User: The target is a thioesterase domain-containing protein.

Target sequence: MKALYERIRSSFDRQNFLALLGAELESVELGRVVISCRRREDLTQQQGFLHGGVVTSIADVTCGYTALTVIPERQEVLTVEFKINLLRPVTGRKIIAAGSVVKAGSSPVITEAEVTDADSGKPAAKMLATMIPAAKKEEPV

Starting minibinder: GEVVAEEPRDVIFDTKEDADEQVKLVEKGEGFYDKKYDITPLAYNVTELPDGSYQVTVNLRFTEK

Here is the predicted structure of the unmutated complex.
Amino acid sequence: MKALYERIRSSFDRQNFLALLGAELESVELGRVVISCRRREDLTQQQGFLHGGVVTSIADVTCGYTALTVIPERQEVLTVEFKINLLRPVTGRKIIAAGSVVKAGSSPVITEAEVTDADSGKPAAKMLATMIPAAKKEEPV
Amino acid sequence: GEVVAEEPRDVIFDTKEDADEQVKLVEKGEGFYDKKYDITPLAYNVTELPDGSYQVTVNLRFTEK
Repeated sequence: MKALYERIRSSFDRQNFLALLGAELESVELGRVVISCRRREDLTQQQGFLHGGVVTSIADVTCGYTALTVIPERQEVLTVEFKINLLRPVTGRKIIAAGSVVKAGSSPVITEAEVTDADSGKPAAKMLATMIPAAKKEEPV
Repeated sequence: GEVVAEEPRDVIFDTKEDADEQVKLVEKGEGFYDKKYDITPLAYNVTELPDGSYQVTVNLRFTEK
């Protein structure tokens, strides 16, 4: 049985999309995962703000890994649905998404994420997400 | 490193079986991570709530690396 961090880190590192975004795993605890993503020029929308799709993607992944911390090791997690409110444009150097569990159980797991602009300390987004456990796929040889 | 915080983390489960399973994972776990701090779990417990659900509490100490 793997330690919680090893489980999350291993999954995080295998996500090509997170590598594309330059996302970083900041902390892992029972029922709480924190992920950051820098605002790069190639991730901005037409006015120079961090693209809302990037903010949304980081929030979703954060909710997913947060759910994974309260799900048995033999399982993975899939997003069923979410609602996000984009509260402020992101002009700072990076966002910090902090996830928490609203409801744990066998299925579904409800999580939320608060996204903060790291420079201003102000909220950039809030997500509420529904996650379901799924059986792990066998890893390729 | 200096202790900078001690904080509880609470997660609520529908059943005792789910709560107990998570405590087992945490008890085996040196699996908490923070980029800035070392995390030391100090205590964990399971409390039955009035509505029949179960709260797992982990008290965490954060120290500077």

Expert: All structures and binding outcomes here are computational predictions, and none has been measured.

User: What does G31V+K35T do to the binder in the first round?

Expert: It is expected to give a weaker binder. Binder Gly31 originally shares a backbone hydrogen bond with target Tyr5, while binder Lys35 forms salt bridges with target Glu24 and Glu26. Threonine cannot supply that charge, a possible cause, though the variant cannot be placed reliably.

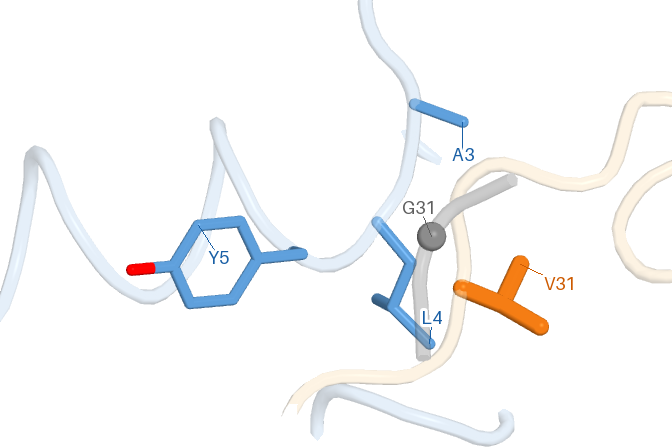
G31V is shown near target Ala3, Leu4 and Tyr5, with the old side chain gray, the new one orange and target residues blue. In every panel, a dashed line is a polar contact in that particular model; the text goes by what most predictions agree on, which may be fewer bonds.

User: What about Y33R+D34K?

Expert: A much weaker binder is expected. In the binder's second strand, Tyr33 rests against target Tyr5, Glu26 and Ser27, and Asp34 also meets that serine. The new arrangement is uncertain, but long, positive side chains may suit this patch poorly.

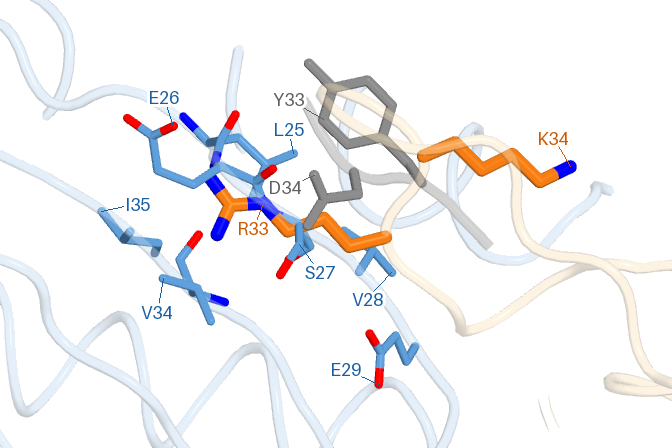
Y33R+D34K is overlaid on the earlier pose beside target Leu25 through Glu29.

User: And F13Q+Y33A?

Expert: This is also expected to be a far weaker binder, with no dependable placement. It removes the binder's Tyr33 ring and its first-strand Phe13, which lies against target Val70 and Ala104. Either loss of aromatic packing could be responsible.

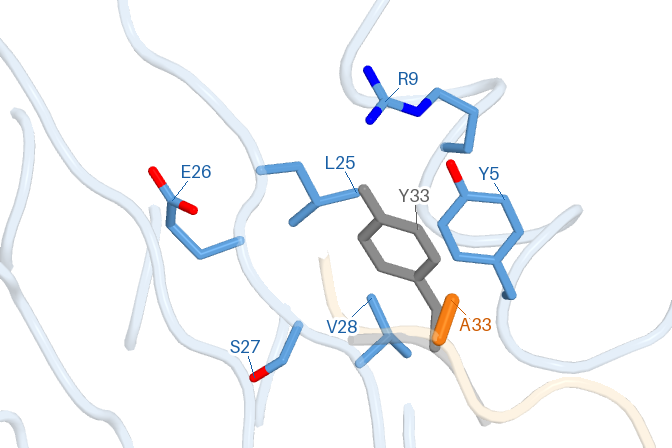
Y33A appears with target Tyr5, Arg9 and Leu25 through Val28.

User: How does F32Y+Y33W fare?

Expert: It is expected to be a much stronger binder and becomes the working design. Binder Trp33 keeps the tyrosine's contacts, including backbone pairing with target Val28, and adds packing on target Leu25 and a backbone hydrogen bond to target Ser27. Binder Tyr32 stays on target Glu29 and Leu30 but leaves Leu4. Binder Asp14 and Asp34 gain hydrogen bonds to target Ala104 and Ser27, respectively. The larger ring may fill its site better, but neither mutation is tested alone.

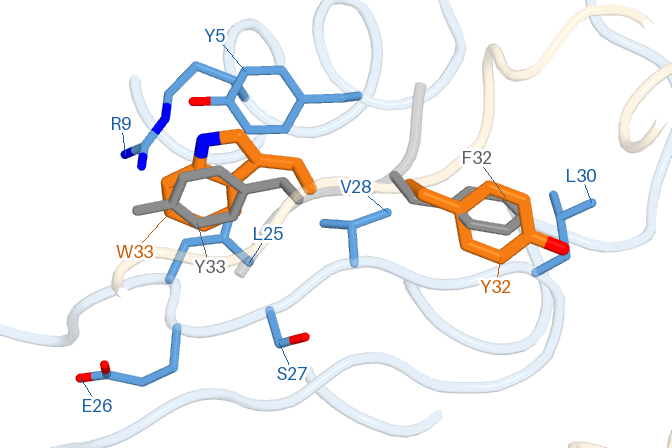
F32Y+Y33W is drawn with target Tyr5, Leu25 through Val28, and Leu30.

User: What happens with E21I+W33Y?

Expert: The expected result is a much weaker binder. Position 21, in the binder's helix, has no steady target contact before or after. Restoring binder Tyr33 gives up the packing on target Leu25, and the hydrogen bonds to target Ser27 disappear. That may loosen the strand's hold, although an indirect effect of the isoleucine remains possible.

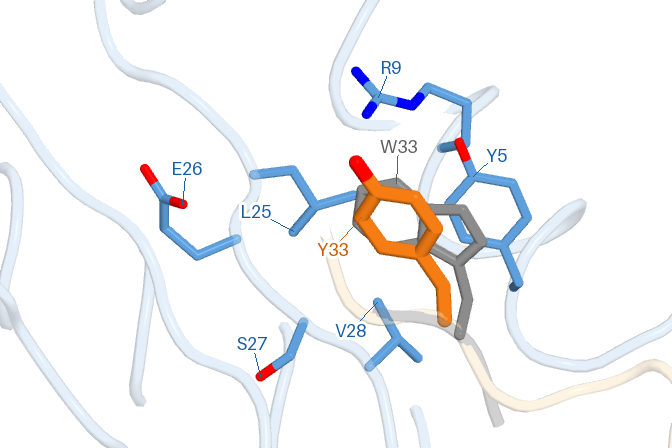
W33Y sits among target Tyr5, Arg9 and Leu25 through Val28.

User: What comes of L25I+E30Y?

Expert: It is expected to be a weaker binder. In the binder's helix, Ile25 touches target Met1 where leucine touched target Leu30. In the following loop, Tyr30 leans on target Ala3, which glutamate only grazed. These small shifts do not clearly explain the decline.

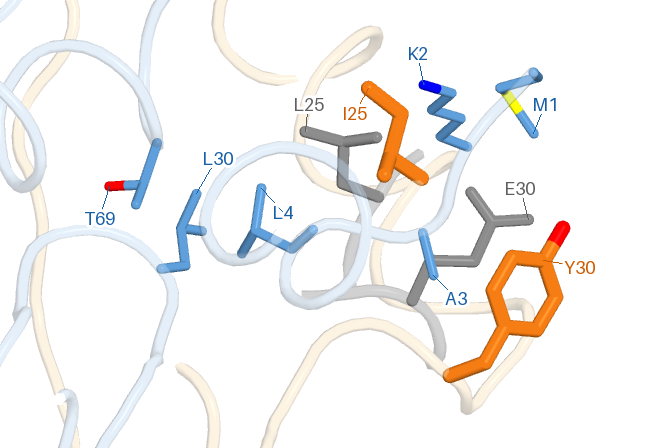
L25I+E30Y is shown with target Met1 through Leu4, Leu30 and Thr69.

User: And D14K+W33E?

Expert: The predictions point to a far weaker binder, whose position is unresolved. Asp14, in a binder loop, forms a salt bridge with target Lys103, which lysine would probably repel. Replacing binder Trp33 also swaps a broad ring for a negative charge near target Glu26.

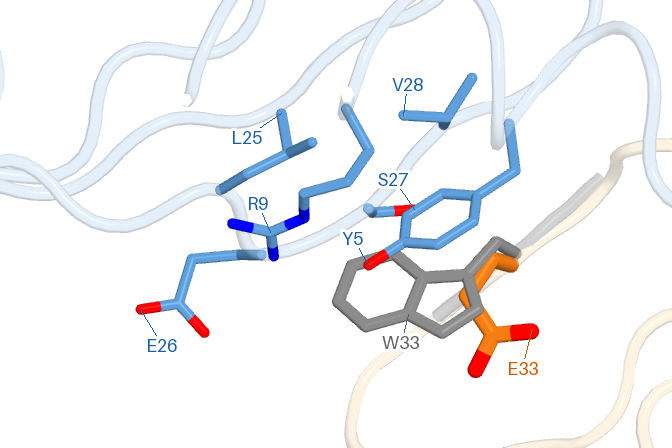
W33E appears beside target Tyr5, Arg9 and Leu25 through Val28.

User: How about D14Y+D34K?

Expert: Again, a much weaker binder is expected. The binder gives up the aspartates that pair with target Lys103 and hydrogen-bond to target Ser27. Those polar contacts may matter, but no trustworthy complex shows what replaces them.

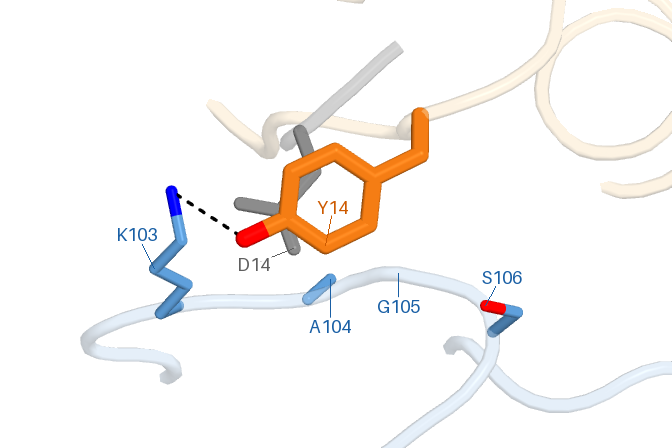
D14Y is drawn next to target Lys103 through Ser106.

User: What does R9W+G31V do?

Expert: It is expected to make a far weaker binder. Arg9, on the binder's first strand, forms a salt bridge with target Glu29, and binder Gly31 now bonds to the backbone of target Leu30. Tryptophan removes the charge and valine restricts the loop, but the variant's contacts are too uncertain to interpret.

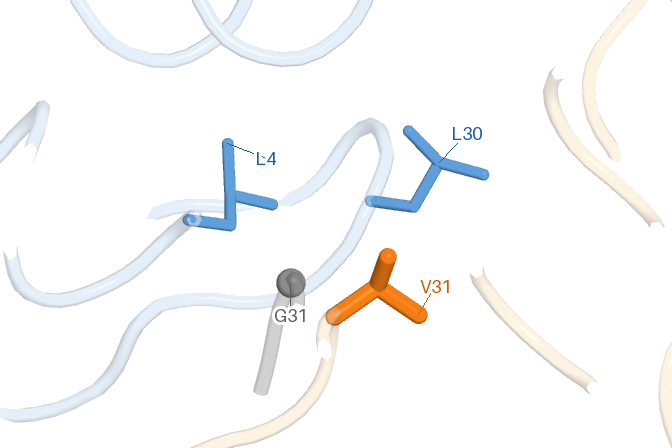
G31V is shown with target Leu4 and Leu30.

User: What about E30F+G31W?

Expert: This variant is expected to be a weaker binder. Binder Phe30 covers target Met1 through Ala3, far more than glutamate did, and binder Trp31 reaches target Leu4, Leu30 and Thr69. Meanwhile, binder Leu25 and Tyr32 lose contact with target Leu30, so the added bulk may displace useful packing.

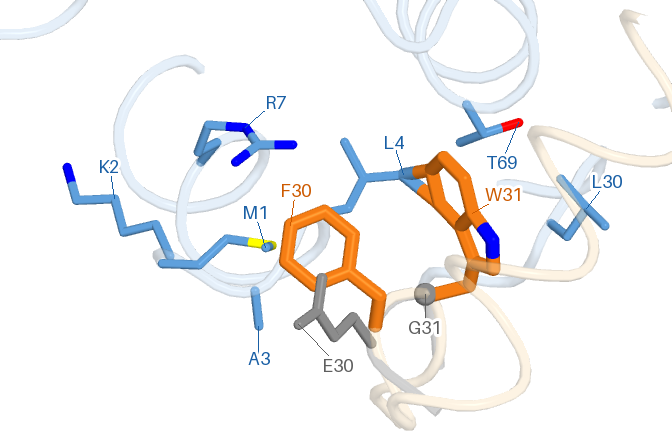
E30F+G31W appears with target Met1 through Leu4, Leu30 and Thr69.

User: And Q22T+V26A?

Expert: A weaker binder is expected. From the binder's helix, Gln22 touches target Leu30 and Val70 and hydrogen-bonds to the backbone of Thr69. Threonine keeps only the Leu30 contact, while binder Ala26 loses valine's faint touch on that residue. The shorter side chains probably lack the necessary reach.

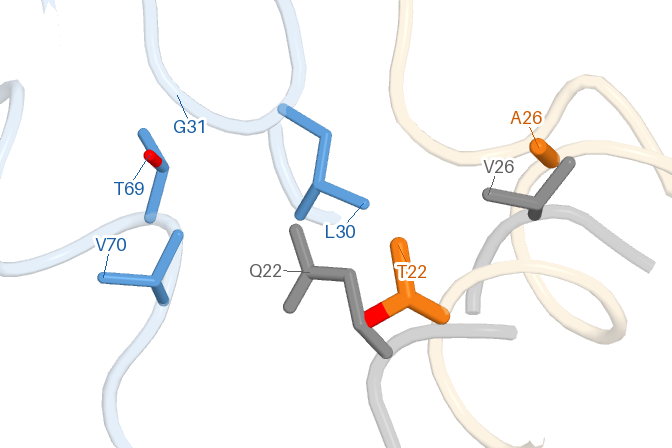
Q22T+V26A is drawn near target Leu30, Gly31, Thr69 and Val70.

User: How does G31V+W33Y fare?

Expert: It is expected to be a much stronger binder and is carried forward as the working design. Binder Val31 trades glycine's backbone bond for packing against target Glu29 and Leu30, and binder Glu30 gains a backbone bond with target Tyr5. Binder Tyr33 loses tryptophan's Glu26 contact and Ser27 hydrogen bond on the target, but retains Leu25 and settles against Val28.

Both mutations appear in earlier losing pairs, so context matters. Valine may seat the loop in a way that suits tyrosine, and its earlier setbacks may reflect the accompanying loss of binder Lys35 or Arg9.

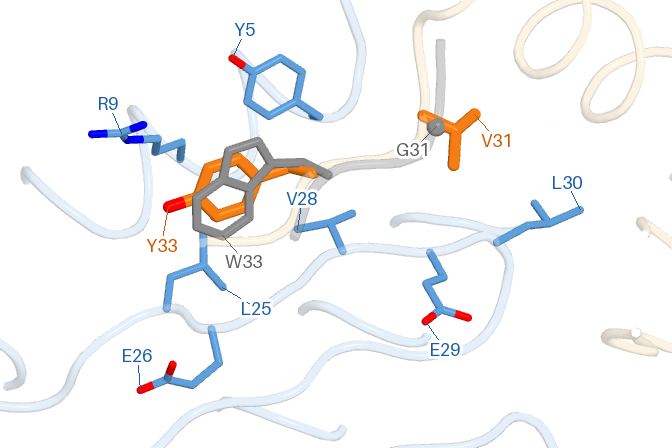
G31V+W33Y is shown with target Tyr5, Leu25, Glu26 and Val28 through Leu30.

User: What happens with L25I+Y33F?

Expert: That pair is expected to yield a much weaker binder. Binder Ile25 sits more firmly on target Leu4 than leucine did, but binder Phe33 exchanges packing on target Leu25 and Val28 for Glu26. Binder Gln22 also loses its bond to target Thr69. Tyrosine's hydroxyl may help position the ring, though this round does not isolate it.

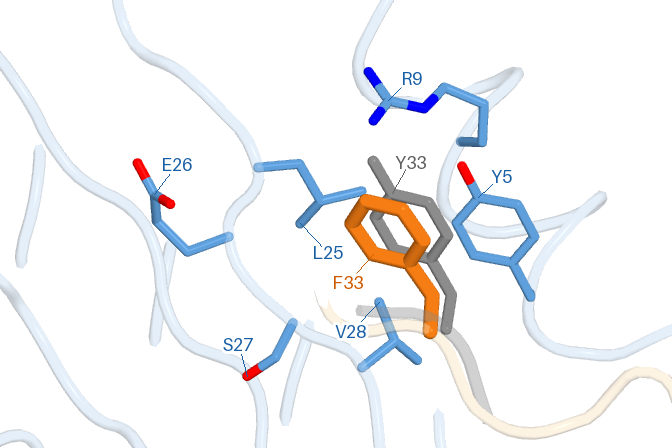
Y33F appears among target Tyr5, Arg9 and Leu25 through Val28.

User: What about D34K+F62Y?

Expert: A far weaker binder is expected. Binder Lys34 touches target Ser27 as aspartate did. On the binder's fourth strand, Tyr62 hydrogen-bonds to target Glu29, which phenylalanine scarcely reached, while binder Arg9 loses its salt bridge there. The tyrosine may compete for that glutamate, although every pair containing D34K fares badly.

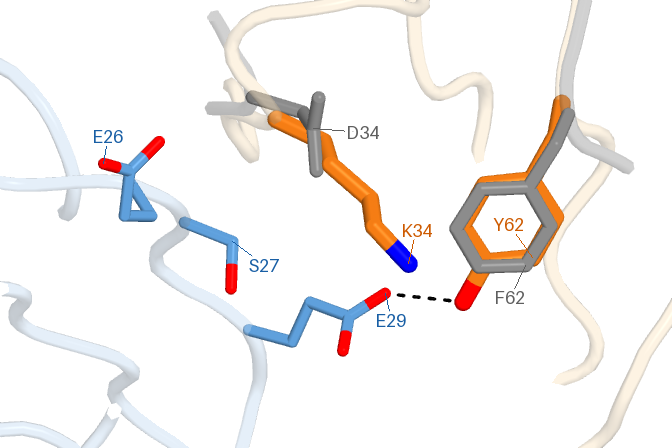
D34K+F62Y is drawn with target Glu26, Ser27 and Glu29.

User: And D14Q+L60K?

Expert: It is expected to be a much weaker binder, with no clear docking arrangement. Glutamine lacks the charge that pairs binder Asp14 with target Lys103. Binder Leu60, on the fourth strand, only brushes target Glu29, so any harm from lysine might instead involve the binder's own fold.

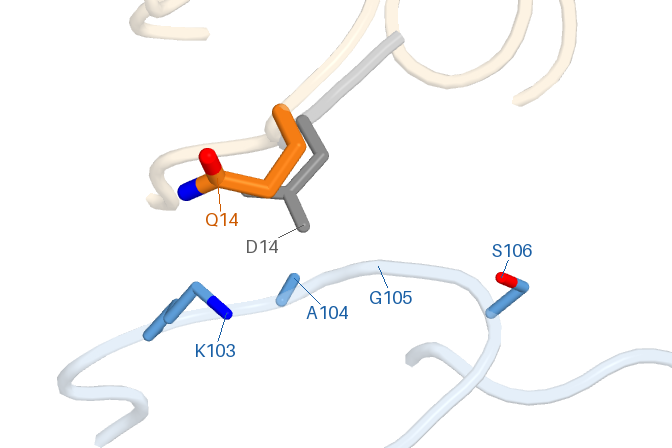
D14Q sits beside target Lys103 through Ser106.

User: What comes of R9Q+L60F?

Expert: The expectation is a far weaker binder. Losing binder Arg9 removes the salt bridge to target Glu29, and a ring in place of binder Leu60 might crowd the same area. The complex is too uncertain to confirm either explanation.

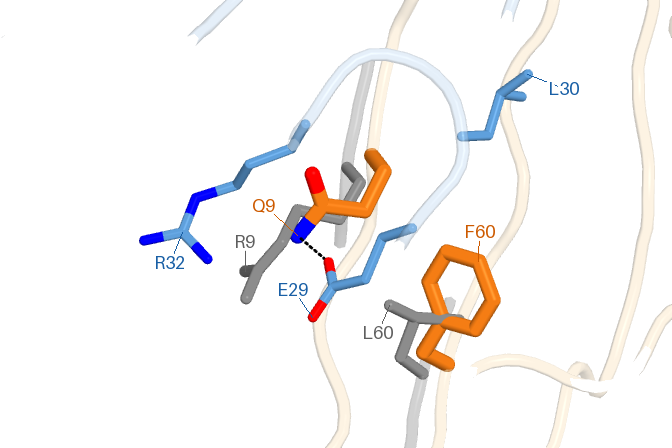
R9Q+L60F is shown near target Glu29, Leu30 and Arg32.

User: How about F13I+Y32F?

Expert: This is expected to be a much weaker binder, and it finds no convincing fit. Binder Phe13 covers target Val70 and Ala104, while binder Tyr32 lies against target Glu29. Both replacements are hydrophobic, suggesting that the first ring's shape or the second's hydroxyl matters.

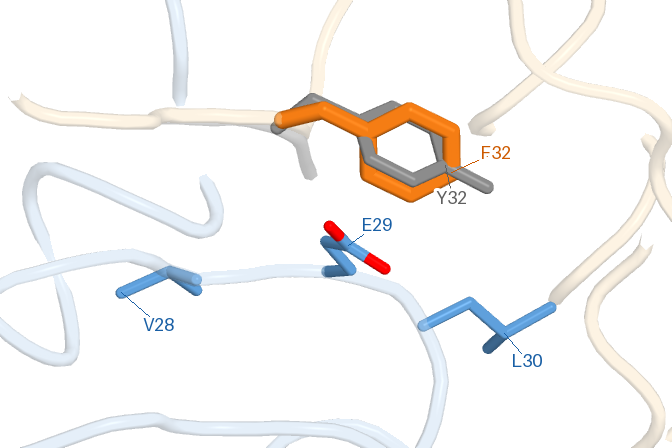
Y32F appears with target Val28, Glu29 and Leu30.

User: What does V31A+L60P do?

Expert: It is expected to produce a far weaker binder, with unreliable geometry. Alanine trims the binder side chain resting on target Glu29 and Leu30. Binder Leu60 has little target contact, but proline removes a backbone hydrogen-bond donor and could disrupt its strand.

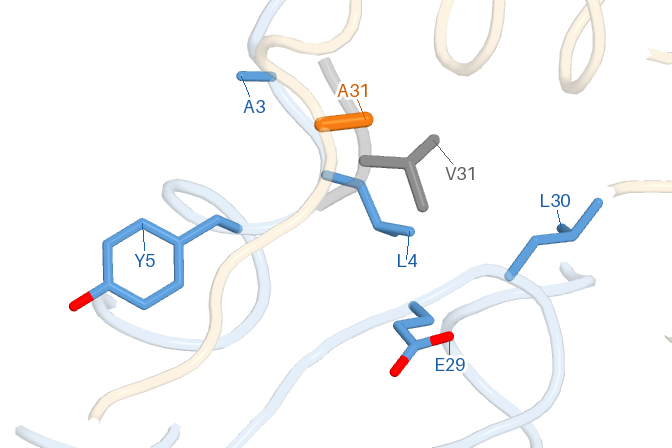
V31A is drawn with target Ala3 through Tyr5, Glu29 and Leu30.

User: And E30D+Y33F?

Expert: A much weaker binder is expected. Binder Asp30 preserves glutamate's contacts with target Ala3, Leu4 and Tyr5. Binder Phe33 again misses target Leu25, binder Gln22 loses its bond to target Thr69, and binder Val31 leaves target Glu29. The resemblance to the other Y33F round casts suspicion on the missing hydroxyl, without proving it responsible.

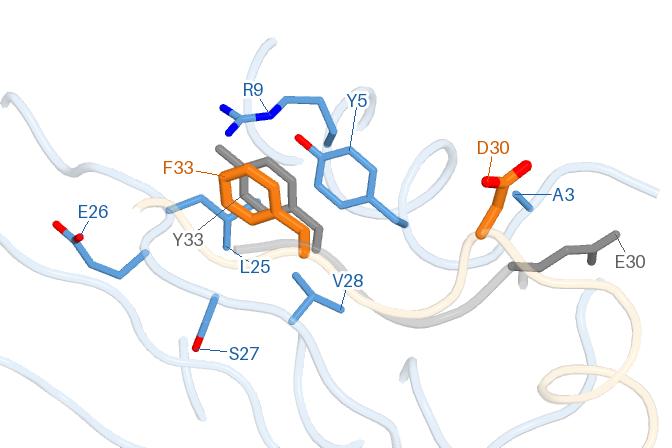
E30D+Y33F is shown with target Ala3, Tyr5, Arg9 and Leu25 through Val28.

User: Which design comes out best overall?

Expert: The working design from round twelve does. It differs from the start by G31V+F32Y and is expected to be a much stronger binder, with a confidently predicted interface.

Final sequence: GEVVAEEPRDVIFDTKEDADEQVKLVEKGEVYYDKKYDITPLAYNVTELPDGSYQVTVNLRFTEK

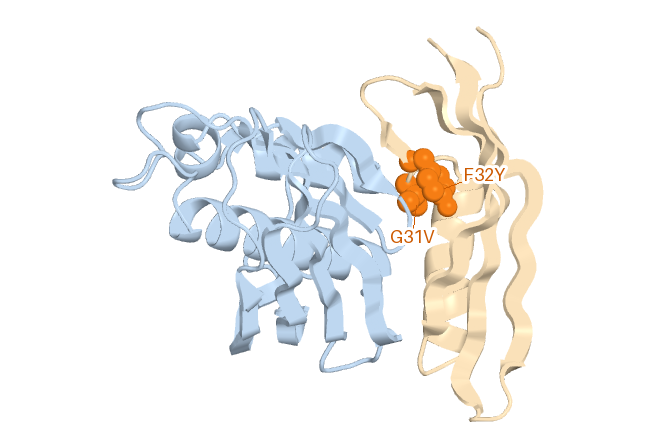
The whole final complex shows the target in pale blue and the binder in pale orange, with the G31V+F32Y side chains as orange spheres.

User: What does this target want from a binder?

Expert: The predictions favor a binder loop and strand fitted along target residues 24 to 30, with compact, hydrophobic Val31 followed by aromatic Tyr32 and Tyr33. The last pairs with the backbone of target Val28, and a ring at that position reaches target Leu25 in both improvements. Binder Phe13 supplies a ring against target Val70 and Ala104, while binder Gln22 provides a long polar link to target Thr69.

They also favor matching charges: binder Arg9 with target Glu29, binder Asp14 with target Lys103, and binder Lys35 with target Glu24 and Glu26.

On the binder, they argue against removing those charges, enlarging positions 30 and 31 together, placing lysine at 34, or putting phenylalanine, alanine or a charged residue at 33. Because every round pairs its mutations, these individual preferences remain inferences.